A phenylalanine, set on a helix beside a cysteine, is the landmark of this site on the target, a bacterial HicB-like antitoxin domain-containing protein. The binder is a helical miniprotein of 90 residues. Every structure here is computed, and every outcome is inferred from those models rather than measured.

Target sequence: MEIDFTTQIWKEGKMYVSYAKELDVSSCGKTIKEAKKNLIEAVECFLETAEEMGTLDQILEEAGFMKKRNVWKSPQVISMEKTRIAIPG

Starting binder: MSEDKRERRQEKIDHLLDNIEELVRENATTEAEKEVADELIELIDEFKEQSRRGRDVLGILEEVYERFKEQRHPFPHAFSMIKNLYRLAA

Each variant is made from the best design so far, called the parent, and compared with it. Substitutions always refer to the binder.

## Positions 6, 23 and 85

Is R6E/L23V/L85R likely to hurt the interaction with the target? Yes, it is predicted to. It reverses a charge and shortens a leucine in helix 1, and makes a hydrophobic position in helix 4 charged. Neither this variant nor the starting binder can be placed reliably on the target, so contacts offer no explanation.

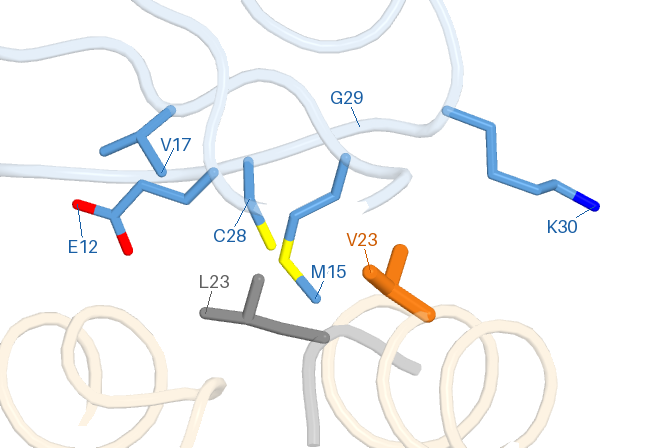
L23V near target M15, V17 and C28, with the old side chain gray, the new one orange and target residues blue. Dashes in these pictures mark polar contacts in a single prediction; only those that persist from model to model count as bonds in the text.

## Positions 22, 84 and 87

Does E22P/N84H/R87V undermine the parent? Yes, predicted binding suffers. Proline may disturb helix 1, but with no dependable model of the complex, its effect cannot be separated from the two changes in helix 4.

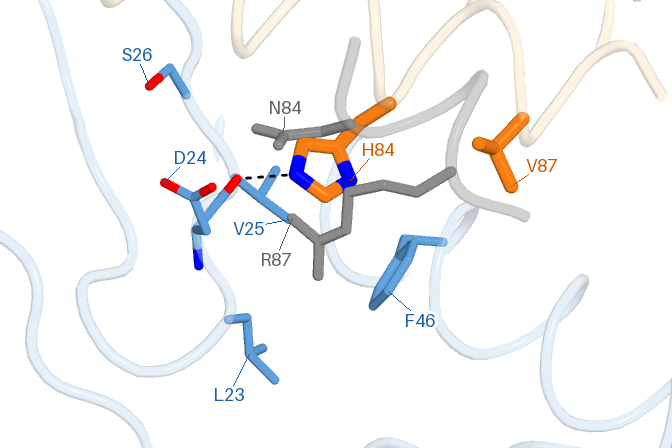
N84H and R87V with target D24, V25 and F46.

## Positions 9, 12 and 26

Can R9P/K12R/E26R out-bind the parent? No, it is expected to fall short. All three substitutions lie in helix 1, where proline would interrupt backbone hydrogen bonding. That is only a possible cause, as the binder's placement remains uncertain.

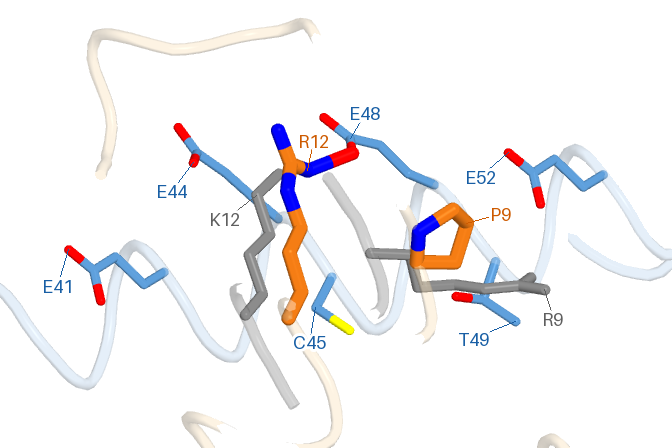
K12R and R9P with target E44, C45, E48 and E52.

## Positions 9 and 77

Could you tell me whether R9Y/H77K hurts the interaction? Yes, in the prediction it does. Helix 1 loses a positive charge and helix 4 gains one, but no trustworthy contacts show which matters.

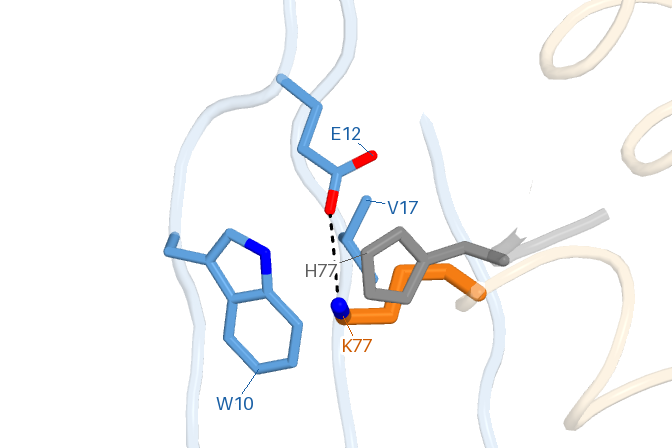
H77K with target W10, E12 and V17.

## Positions 23 and 77

Does L23N/H77Y set the parent back? Yes, the computed result is worse. A hydrophobic side chain in helix 1 turns polar and a ring in helix 4 grows larger, again without a settled binding position.

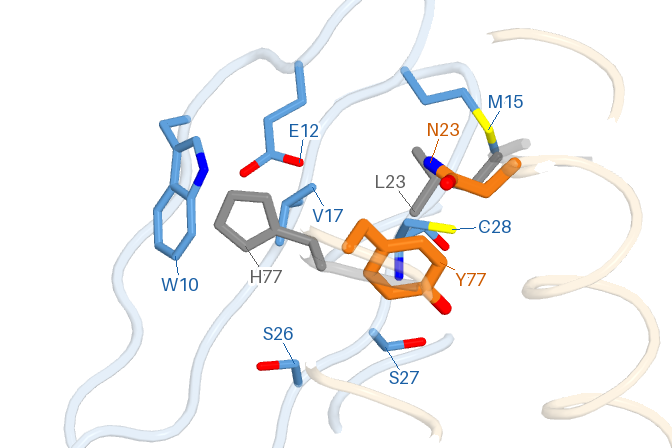
H77Y and L23N with target W10, E12, M15 and V17.

## Positions 6, 9 and 26

Can R6Q/R9D/E26M bind more tightly than the parent? No, it is predicted to do worse. Helix 1 loses two arginines, which might suit this glutamate-rich site poorly, though the modelled complex is too uncertain to confirm it.

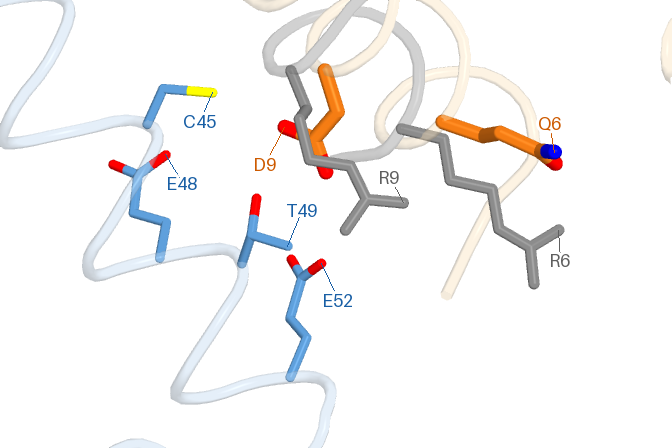
R9D and R6Q with target E48, T49 and E52.

## Positions 9, 26 and 87

Is R9G/E26R/R87L likely to harm the interaction? Yes, weaker binding is expected. Glycine may loosen helix 1, and the other substitutions alter charge on helices 1 and 4. There are no reliable contacts to decide among these causes.

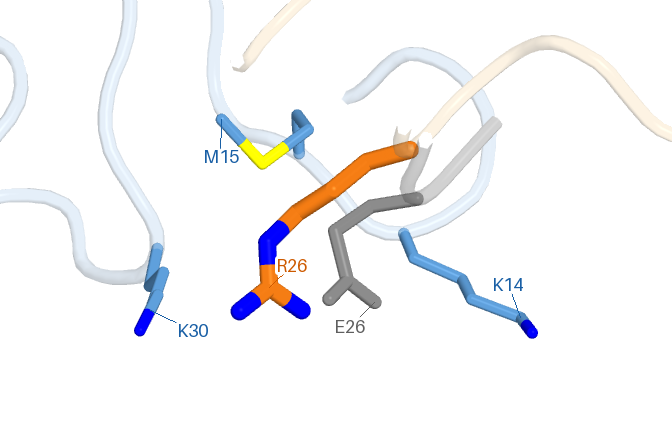
E26R with target K14, M15 and K30.

## Phenylalanine at 88

Does L88F undermine the parent? No, it keeps pace in the prediction. The binder now takes a defined position, with the new ring in helix 4 against target C45 and F46. These hydrophobic contacts bring no clear advantage, and the substitution is not kept.

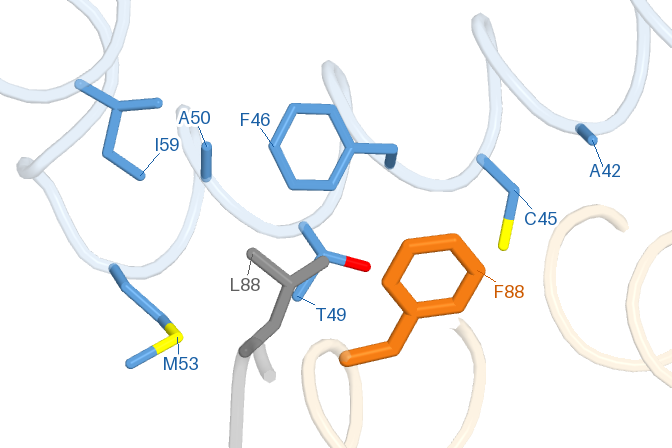
L88F with target C45, F46 and T49.

## Tryptophan at 12

Can K12W out-bind the parent? No, the prediction is a tie. The tryptophan in helix 1 rests on target A42 and C45, whereas the lysine has no dependable placement to compare. The starting binder remains the parent.

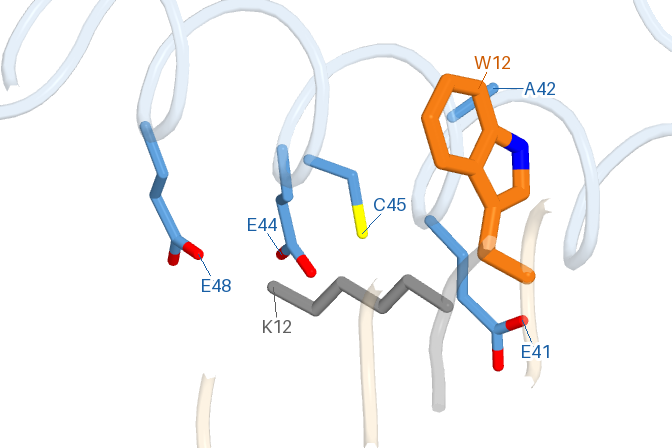
K12W with target E41, A42 and C45.

## Methionine at 88

Would L88M hurt the interaction? No, it is predicted to help, and this variant becomes the parent. Where the leucine's contacts are unresolved, methionine lies against target C45, F46 and T49. Its flexible, nonpolar chain may follow this helical surface better than branched leucine or rigid phenylalanine, which does not engage T49.

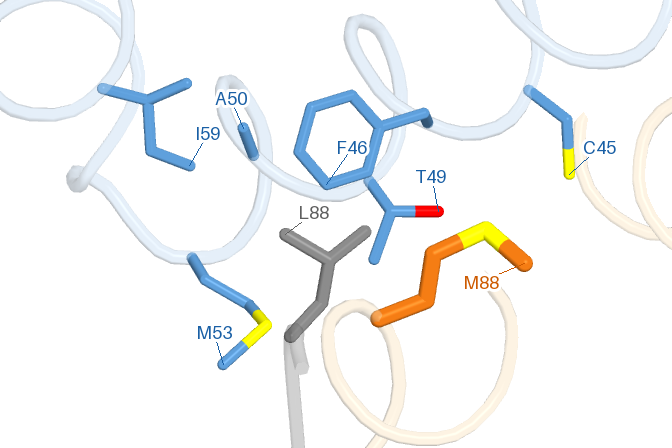
L88M with target C45, F46 and T49.

## Phenylalanine at 87

Does R87F undermine what the parent already does well? Yes, modelled binding weakens. In helix 4, R87 forms a salt bridge with target D24, hydrogen bonds to the backbone of target L23 and D24, and leans on target F46. Phenylalanine keeps the F46 contact and reaches target T49, A50 and M53, but gives up the polar bonds, while binder M88 loses target T49. The added hydrophobic contact apparently cannot repay those losses.

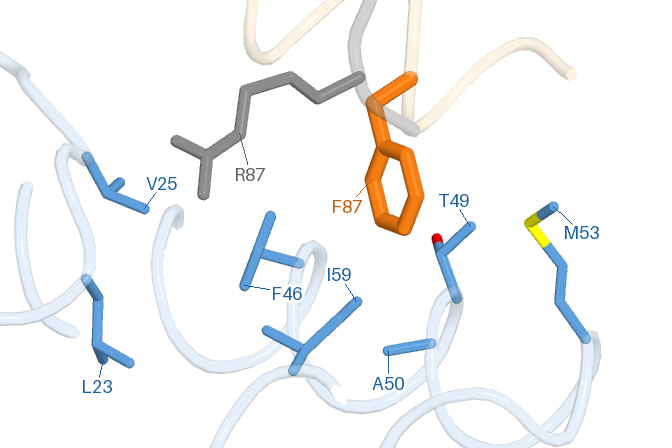
R87F with target L23, F46, T49 and M53.

## Serine at 77

Can H77S out-bind the parent? Yes, by a large predicted margin, and it is carried forward. The histidine in helix 4 hydrogen bonds to target W10 and E12 and presses against both, as well as V17. Serine retains just the bond to E12 and the contact with V17.

Fewer contacts do not by themselves explain the gain. A small polar side chain may let the helix sit more comfortably on the target's strands. The earlier setbacks with lysine and tyrosine here fit that idea, though both come with other substitutions.

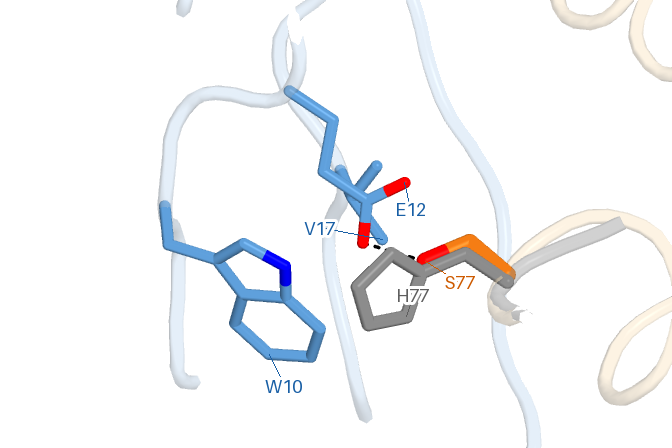
H77S with target W10, E12 and V17.

## Positions 13, 15 and 27

Could you say whether I13M/H15Y/N27H is likely to hurt the interaction? Yes, the predicted damage is severe. Along helix 1, M13 only grazes target C45, which I13 contacts well. Y15 bonds to target N38 in place of the histidine's partner, E41, and H27 touches target E12 without the asparagine's hydrogen bond to its backbone. Binder K12 also loses target E41. A loosened hold around E41 and C45 may be responsible, but no single substitution can be blamed.

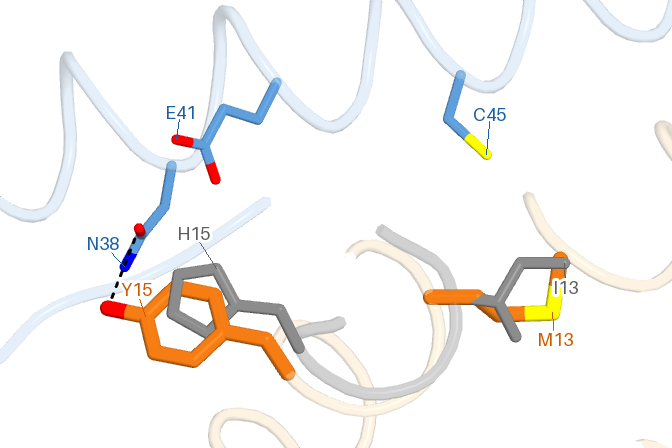
H15Y and I13M with target N38, E41 and C45.

## Positions 9 and 23

Does R9Q/L23F erode the parent's strengths? No, it is predicted to stay about level, so the parent stands. Q9 keeps a hydrogen bond to target T49 but loses the arginine's salt bridge with E52 and its packing against C45 and T49. F23 adds target E12 and V17 to the leucine's M15 and C28. Elsewhere, binder L16 gains target A42 and C45, while binder S80 loses its bond to target S26. Gains and losses may cancel.

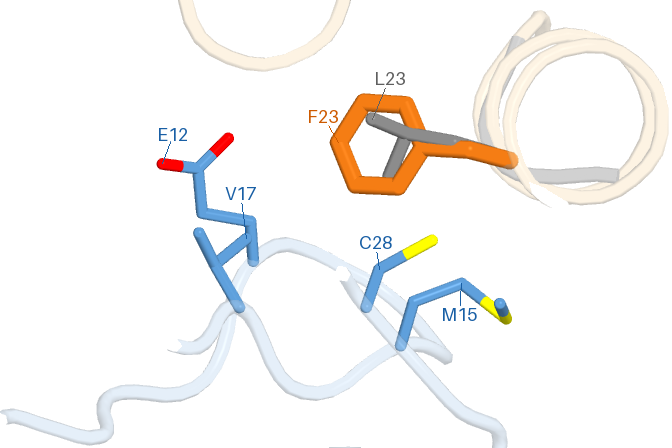
L23F with target E12, M15, V17 and C28.

## Positions 16 and 84

Can L16I/N84V bind better than the parent? Yes, it is computed to, and both substitutions are kept. In helix 1, L16 merely brushes target S26 and S27, whereas I16 settles against A42 and C45. In helix 4, V84 keeps the asparagine's contact with target V25 and adds F46.

Both new side chains suit this nonpolar patch, though their separate contributions are unknown. Together they seem to outweigh the lost links from binder I13, L23 and S80 to target C45, C28 and S26, respectively.

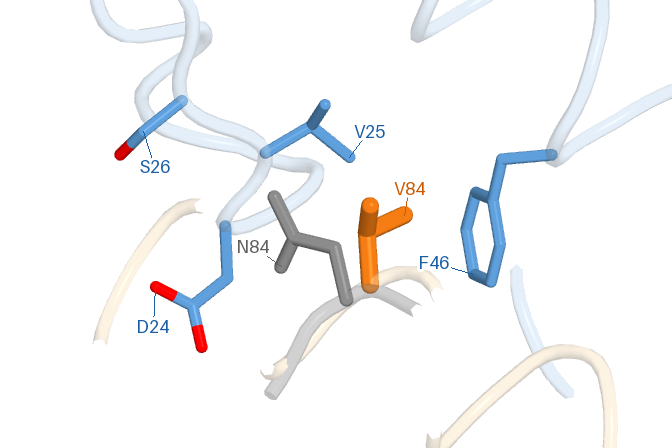
N84V with target V25, S26 and F46.

## Positions 12, 77 and 81

Is K12Y/S77K/M81V likely to damage the interaction? Yes, predicted binding is far worse, and the binder no longer has a reliable placement. In the parent, K12 forms salt bridges with target E44 and E48 and lies along E41 and C45. Binder S77 engages target E12 and V17, and binder M81 covers target S26, S27 and C28. Lost charge pairing, crowding at 77 and shorter reach at 81 could each contribute.

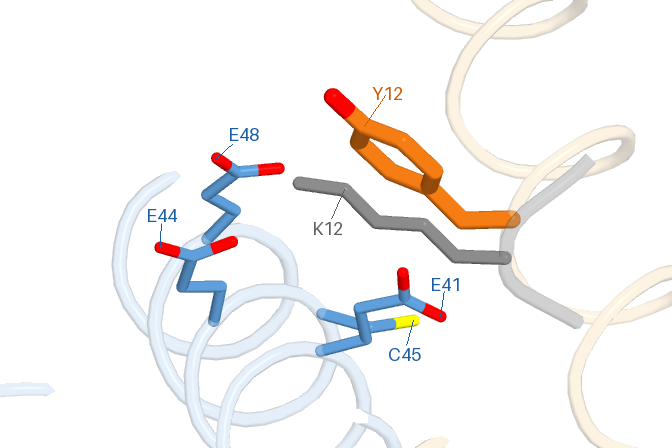
K12Y with target E41, E44, C45 and E48.

## Glycine at 26

Does E26G undercut the parent? Yes, it is expected to bind less well. The glutamate in helix 1 rests against target M15, while glycine makes no lasting contact. Binder L23 regains target C28, but that seems too little to offset the missing side chain and perhaps a less stable helix.

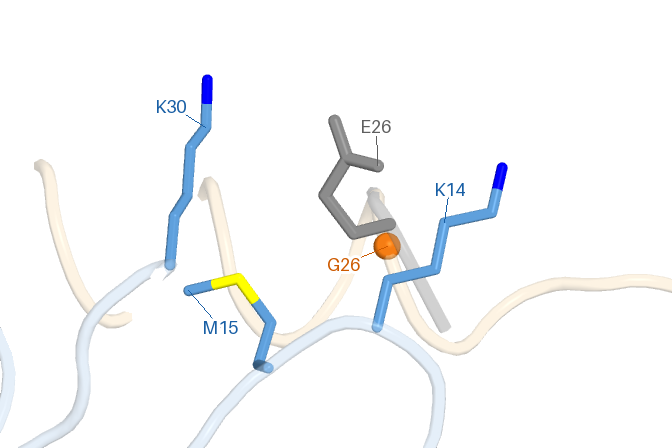
E26G with target K14, M15 and K30.

## Positions 11, 27 and 65

Can E11R/N27V/Y65R out-bind the parent? Yes, according to the prediction, and all three are adopted. Positions 11 in helix 1 and 65 in helix 3 make no persistent target contact before or after. V27 only skims target E12, giving up the asparagine's hydrogen bonds to the backbone of target E12 and K14.

These direct contacts do not explain the gain, which may come from a shift in fit. Binder L23 picks up target V17, binder E26 bonds to the backbone of target K14, and binder S80 recovers its bond to target S26, although binder M1 loses target E52.

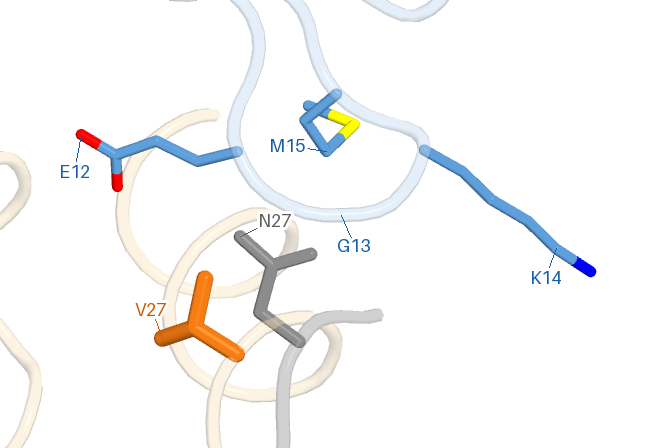
N27V with target E12, G13, K14 and M15.

## What does this target want from a binder?

The best design carries E11R/L16I/N27V/Y65R/H77S/N84V/L88M. It is predicted to bind far better than the start, with a confidently modelled interface formed by helices 1 and 4.

Final binder: MSEDKRERRQRKIDHILDNIEELVREVATTEAEKEVADELIELIDEFKEQSRRGRDVLGILEEVRERFKEQRHPFPSAFSMIKVLYRMAA

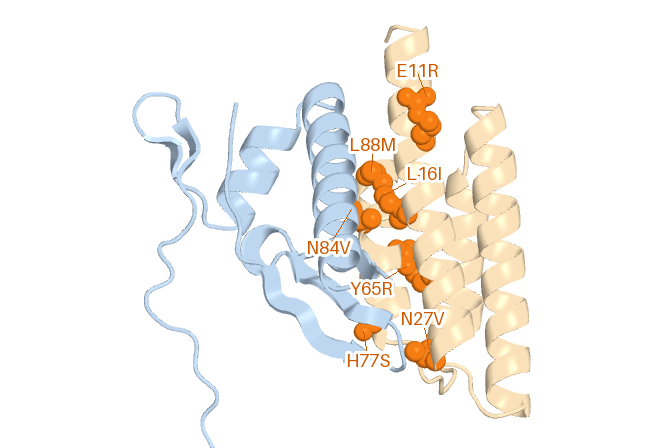
The final complex, with the target pale blue, the binder pale orange and side chains that differ from the start as orange spheres.

The predictions favor a hydrophobic center, with binder I16, V84 and M88 covering target V25, A42, C45, F46 and T49. Along the target's strands, they favor a small polar serine at binder position 77. The best design also retains nonpolar L23 and M81 there, with S80 bonding to target S26 and E26 reaching target K14 and M15.

Around that center, the favored design pairs opposite charges. Binder K5 and R9 meet target E52, binder K12 meets target E44 and E48, binder K83 meets target D24, and binder E22 meets target K30. Binder H15 hydrogen bonds to target E41, and binder R87 to the backbone of target L23 and D24.

The predictions argue against trading R87's polar bonds for a hydrophobic ring, or cutting position 26 back to glycine. Bulky residues at 77 and prolines in helix 1 also look unfavorable, though most of that evidence comes from combined substitutions.